# Side-chain recognition between a nanobody and a redox-active disulfide protein

The target was a redox-active disulfide protein from Methanobrevibacter: MVYKVEVFTSPTCPHCPGAVRLVEKAKEELGDALDVTIYNTAEAEAMEIARKYHIMYVPTIIIDGEIKFQGAPSYDELMAELK

The starting binder was a nanobody (VHH): EVQLVESGGGLVQPGGSLRLSCAASGRTDSIEAMAWFRQAPGQEREFVAGISWSSGSTLYADSVRGRFTNSRDNSKNTLYLQMNSLRAEDTAVYYCAALALHPVPGEDRPILEFYWGQGTLVTVSS

Structure prediction before any mutation:
């Protein structure tokens, strides 16, 4: 089964680089089981995504269309949602 | 906070052109991106065109690609939408939107907020 993971970020967000690194590490470990997309508020497409999910914080991690984390989780917390 | 004021709507014939403006005021330094949305009667509000405030990168809905052009004037904090080759299906209230990022004292998660203008009506009719 493939998990769709979307990470919503901003250039000025201090914890966003850490959240991206965690998701990238998960992608390295799980390979084709993850479909990862990183959104950034500096990009025009981010507005539609933020509206669609009603995102209120960065970073936000969305798994299979549901917000799972608002803020950067630990790696263990992230992997628990991807088991 | 951020205030958005749209202008430039009106009645135009099919094949005509209009230029919409959206002037941003208030805490405009917090804006990350701006966009145009539109809503026809009985329809959901749909994305039309967006622009990154920092990079100037643009995105267009497929229905308007090649006919509409987003642009901005950084010195006036103003977003423009040039609409060419207008069709009856473009009839809608056009809304300007801004996505802004605000720090929260005592939290390490800044808040994202959408700001909306009141809309400007575009009618494309013979």
């Amino acid at each position: 089964m493939v998990y769709k993971v979307e990470v919503f970020t901003s250039p000025t967000c201090p914890h966003c680089p850490g959240a991206v690194r965690l998701v990238e590490k998960a992608k390295e470990e799980l390979g084709d089981a993850l479909d990862v997309t990183i959104y950034n508020t500096a990009e025009a497409e981010a507005m539609e995504i933020a509206r669609k999910y009603h995102i209120m914080y960065v970073p936000t991690i969305i798994i299979d269309g549901e917000i799972k984390f608002q803020g950067a989780p630990s790696y263990d917390e992230l992997m628990a949602e991807l088991k | 906070e951020v205030q958005l004021v749209e202008s430039g709507g009106g009645l135009v014939q099919p094949g005509g052109s209009l230029r919409l403006s959206c002037a941003a005021s208030g805490r405009t330094d917090s804006i990350e991106a701006m966009a145009w949305f539109r809503q026809a009667p009985g329809q959901e509000r749909e994305f039309v065109a967006g622009i990154s405030w920092s990079s100037g990168s643009t995105l267009y809905a497929d229905s308007v690609r090649g006919r509409f052009t987003n642009s901005r004037d950084n010195s006036k904090n103003t977003l423009y939408l040039q609409m060419n080759s207008l069709r009856a299906e473009d009839t809608a209230v056009y809304y300007c939107a801004a996505l802004a990022l605000h720090p929260v004292p005592g939290e390490d998660r800044p808040i994202l907020e959408f700001y909306w203008g009141q809309g400007t009506l575009v009618t494309v009719s013979s």

The target site comprised a loop running into a helix (S10 to H15), a partly helical stretch (T41 to R51) with M47 among charged residues, a largely nonpolar loop (I55 to P59), and Q70 to A72. The binder's CDR1, CDR2 and framework met the partly helical stretch, while CDR3 reached across the site.

Numbering is sequential along each chain and follows no antibody scheme. All structures and binding changes were computed, not measured. Each mutant was compared with the parent sequence, the best design up to that point.

## 1. S57R/P110Y

S57R/P110Y was predicted to strengthen binding greatly and became the parent sequence. In CDR2, S57 had only grazed target A44, whereas arginine formed a salt bridge with target E43. In CDR3, P110 had rested on target V58; tyrosine lay against target C13, P14 and H15 and made a backbone hydrogen bond with V58. Unlike proline, tyrosine has a backbone NH to donate, though either replacement could have supplied the gain.

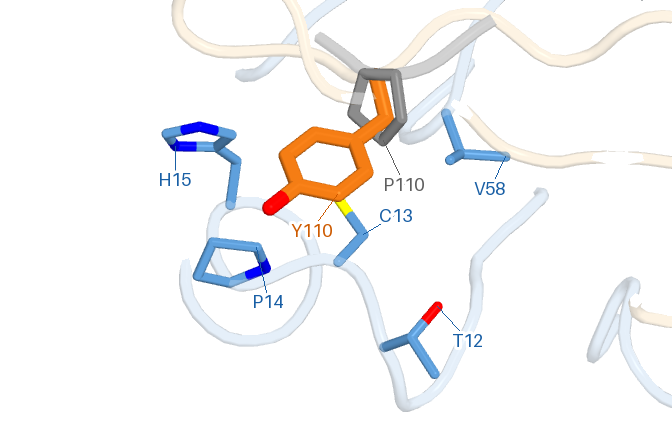
P110Y, with the old side chain gray, the new one orange, and target residues including C13, P14, H15 and V58 blue. Only one of the repeated predictions is pictured each time, with dashes for its possible hydrogen bonds; the discussion ignores those that don't recur across predictions.

## 2. E107H/Y110K

The CDR3 mutant E107H/Y110K came out far behind in the prediction. Position 107 lost its backbone hydrogen bond to target H15. K110 kept the bond to target V58 and gained one to T12, but left P14 and H15. A flexible, charged chain probably covered this patch less well than a ring.

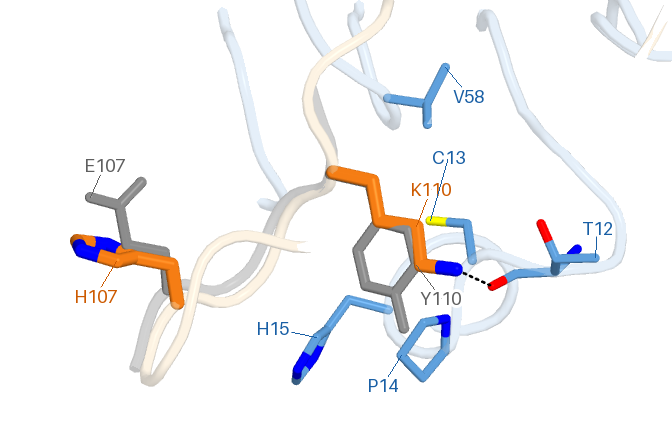
Y110K and E107H beside target T12, C13, P14, H15 and V58.

## 3. R109G

R109G was predicted to weaken binding. This CDR3 arginine had lain against target Y57 and G71 and hydrogen-bonded to the Q70 backbone. Glycine offered only a backbone bond to Y57, which also lost contact with binder I111. Lost packing and a looser loop were plausible causes.

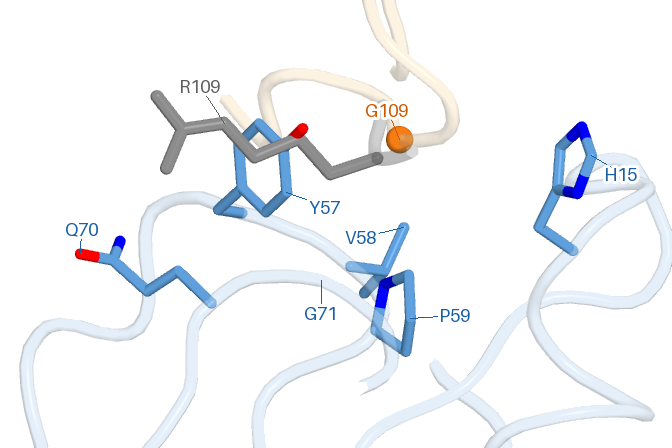
R109G with target Y57, Q70 and G71.

## 4. I111K/F114W

I111K/F114W was predicted to be harmless but no improvement, and was not kept. In CDR3, lysine leaned on target Y57 as isoleucine had, presumably through its hydrocarbon stem. Tryptophan preserved phenylalanine's contacts with target M47 and R51, though not A50, suggesting that another aromatic ring could serve.

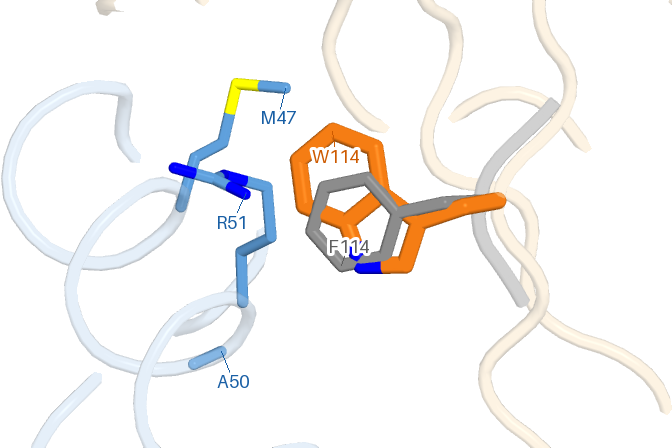
F114W beside target M47, A50 and R51.

## 5. L59K/F114D

L59K/F114D was predicted to be harmful. At CDR2 position 59, lysine traded contact with target A44 for a salt bridge to E48. Aspartate at 114 lost the ring's hold on target M47, A50 and R51, and binder R45 came close to the like-charged target R51. The new ion pair apparently could not repay these costs.

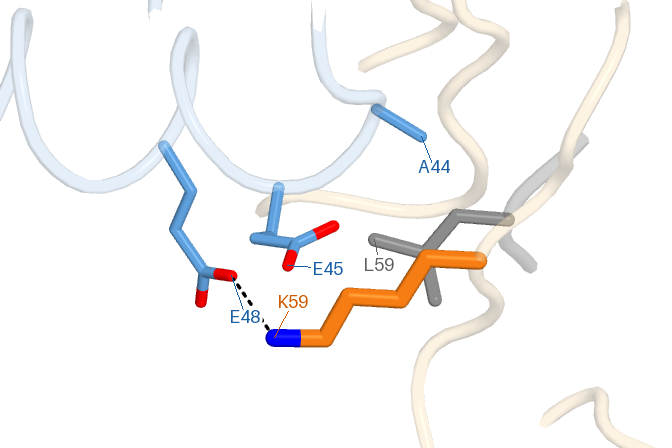
L59K with target A44, E45 and E48.

## 6. D108P

D108P came out level in the prediction, leaving the parent sequence unchanged. The CDR3 aspartate had only brushed target H15, P59, G71 and A72, so there was probably little to lose. With proline, the backbone hydrogen-bonded to that of target A72, without evident benefit.

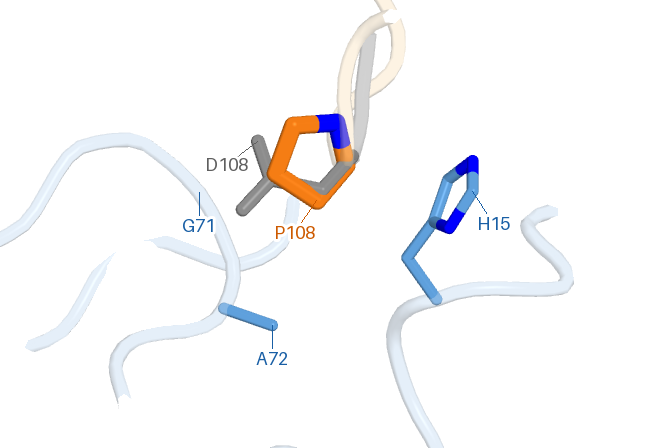
D108P near target H15, G71 and A72.

## 7. S55G/F114N

For S55G/F114N, binding was predicted to weaken sharply. Glycine removed a glancing CDR2 contact with target E43, which also lost its bonds to binder S52 and R57. N114 merely skimmed target M47, A50 and I55. Since asparagine is neutral, the missing ring seemed a better common explanation than charge for this mutant and mutant 5, although the CDR2 losses may have contributed.

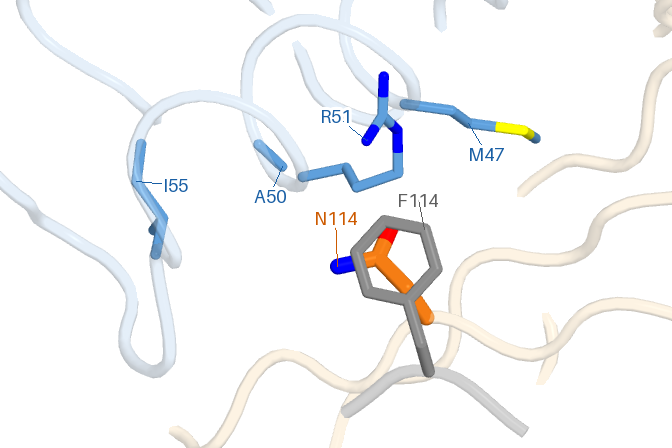
F114N among target M47, A50, R51 and I55.

## 8. E107N/L112Y

The pair E107N/L112Y was predicted to be very harmful. In CDR3, L112 had nestled against target T41, I55 and Y57, with a backbone bond to M56. Tyrosine kept these and added packing with target A50 and M56, but binder positions 107 and 110 both lost target H15, and R109 lost target G71. The bulkier residue may have displaced the loop, though E107N could also have been responsible.

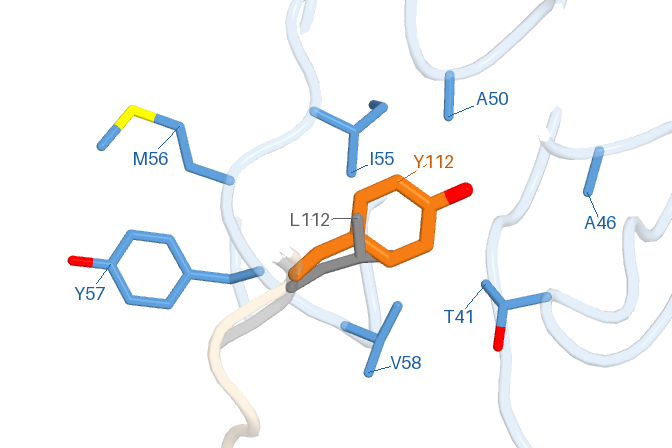
L112Y among target T41, A50, I55, M56 and Y57.

## 9. S52N/F114E

S52N/F114E came out behind in the prediction. In CDR2, serine's hydrogen bonds to target A42, E43 and A44 gave way to asparagine resting on A42. E114 formed a salt bridge with target R51 but left M47 and A50. Either the lost hydrogen bonds or the lost nonpolar cover could have explained the decline.

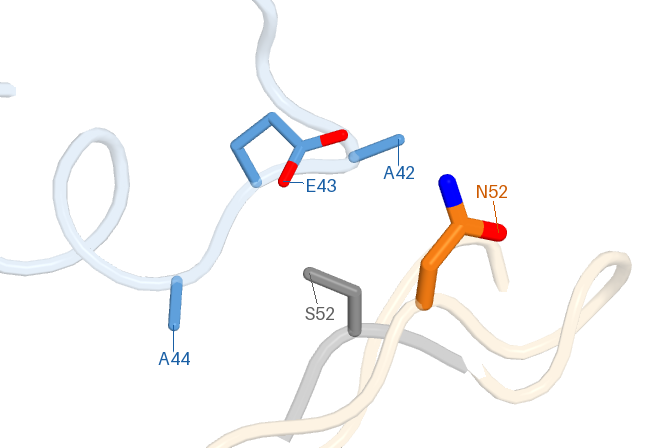
S52N beside target A42, E43 and A44.

## 10. D108Y

D108Y was predicted to leave binding about the same and was not adopted. Tyrosine settled against target H15 in place of aspartate's faint contacts. Extra bulk at this position apparently earned little.

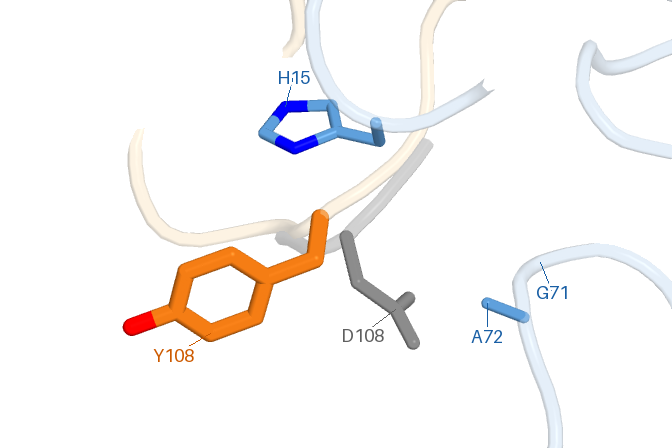
D108Y near target H15, G71 and A72.

## 11. R57N/D108N

The prediction put R57N/D108N level with the parent sequence, which stayed in place. N57 gave up the salt bridge to target E43, while N108 lay against target G71 and bonded to the A72 backbone through both its backbone and its side chain. A loss and a gain may have cancelled, or both may have been small.

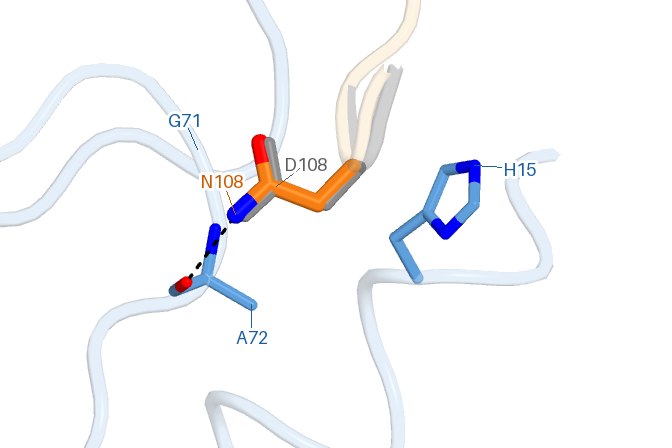
D108N with target H15, G71 and A72.

## 12. L99Y/Y110D

L99Y/Y110D was predicted to weaken binding. In CDR3, L99 had touched target T41 and M47; tyrosine left T41, reached A50 and hydrogen-bonded to the backbone at M47 and R51. D110 retained only the backbone bond to target V58. As in mutant 2, this suggested that the ring over target C13, P14 and H15 mattered.

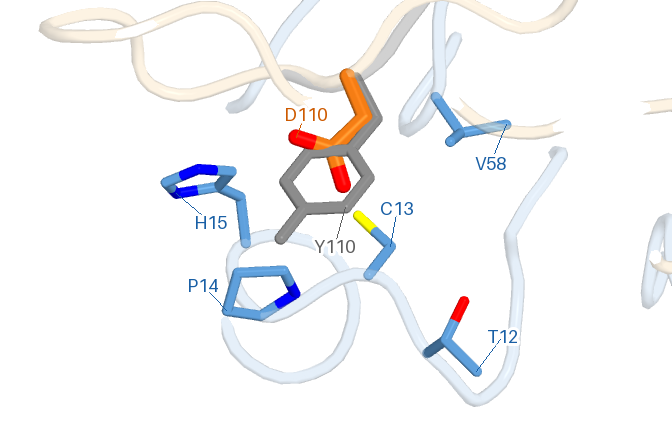
Y110D beside target C13, P14, H15 and V58.

## 13. S52N

S52N alone was predicted to be helpful and entered the parent sequence. Asparagine gave up serine's bonds to the target backbone but kept a hydrogen bond to E43 and packed against A42, as did binder A33. A closer fit may have outweighed the lost bonds. In hindsight, F114E was the likely liability in mutant 9.

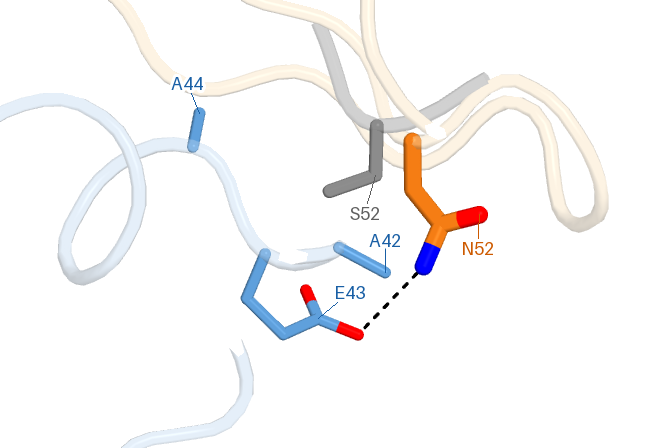
S52N with target A42, E43 and A44.

## 14. L99V

With L99V, the design came out behind in the prediction. Leucine had spanned target T41 and M47, whereas the shorter valine reached only M47. Both are nonpolar, so reach and shape seemed to matter here.

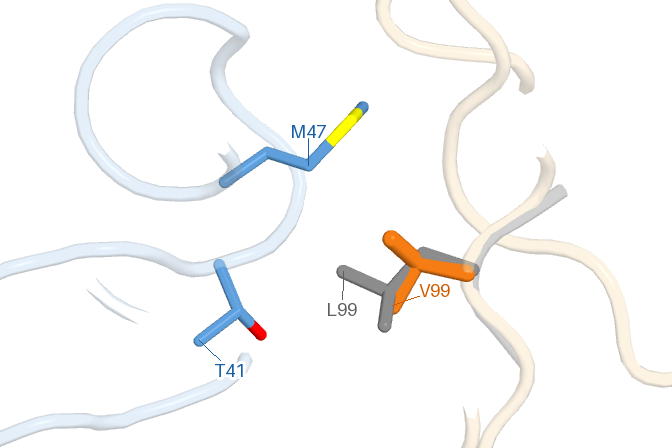
L99V beside target T41 and M47.

## 15. E32L/D108N

E32L/D108N was predicted to strengthen binding and was carried forward. In CDR1, leucine dropped glutamate's hydrogen bonds to target S10, T41 and A42 but stayed against A42, perhaps avoiding the cost of stripping water from a charge. N108 added contact with target G71 and A72 and a side-chain bond to the A72 backbone, while binder L101 gained target C13. Neither replacement was tested alone, so their shares remained uncertain.

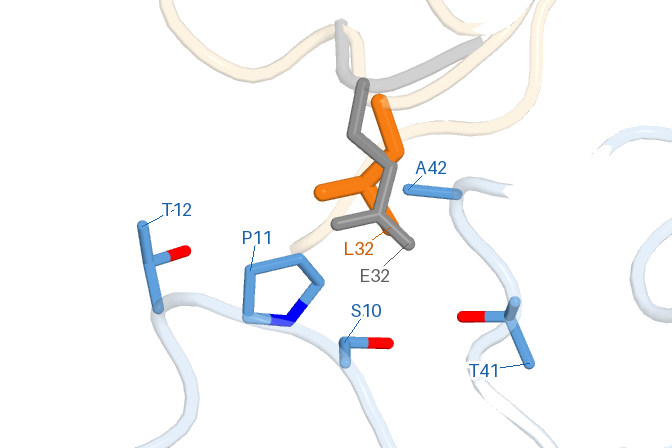
E32L among target S10, T12, T41 and A42.

## 16. N52K/L112V

N52K/L112V fell far behind in the prediction. K52 formed a salt bridge with target E43 but lost the hydrogen bond to A42, which also parted from binder A33. V112 kept its backbone bond to target M56 and gained V58, but no longer reached T41. A long side chain at 52, a short one at 112, or both may have spoiled the fit.

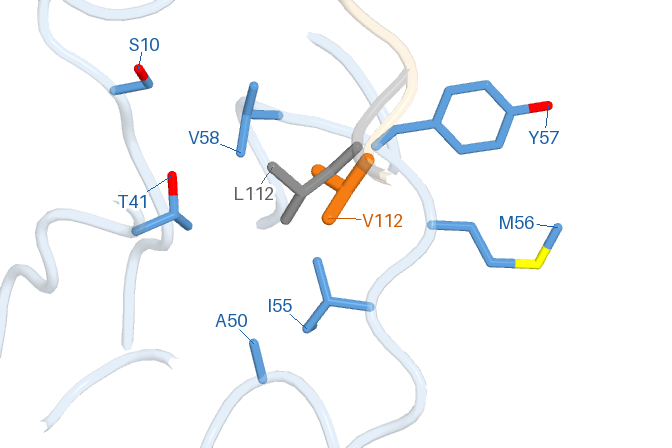
L112V among target T41, I55, M56, Y57 and V58.

## The resulting design

The best design was mutant 15, which carried E32L/S52N/S57R/D108N/P110Y and came out far ahead of the start in the prediction: EVQLVESGGGLVQPGGSLRLSCAASGRTDSILAMAWFRQAPGQEREFVAGINWSSGRTLYADSVRGRFTNSRDNSKNTLYLQMNSLRAEDTAVYYCAALALHPVPGENRYILEFYWGQGTLVTVSS

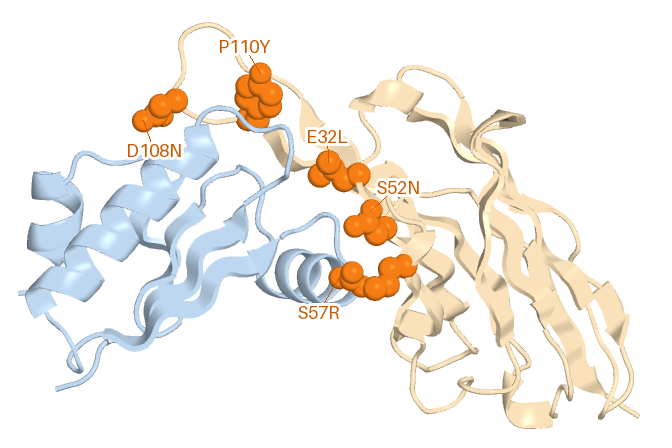
The final complex, with the target pale blue, the binder pale orange and the side chains that differ from the start as orange spheres.

## What the target wants from a binder

The predictions favored a CDR3 that combined backbone hydrogen bonds to target M56, V58 and A72 with well-fitted side chains. These were tyrosine at 110 over target C13 to H15, an aromatic ring at 114 against target M47 and R51, arginine at 109 along target Y57, and leucines at 99 and 112 reaching target T41. The evidence for 110, 112 and 114 came only from paired replacements.

Around target A42 and E43, they favored asparagine at binder position 52 and, less certainly, leucine at 32 and arginine at 57. Binder position 108 tolerated varied side chains, with asparagine in the best design, and 111 accepted lysine.

The predictions argued against replacing the rings at 110 or 114 with charged or small polar residues, shortening 99 or 109, and resizing 112. New salt bridges did not rescue mutants that gave up this packing.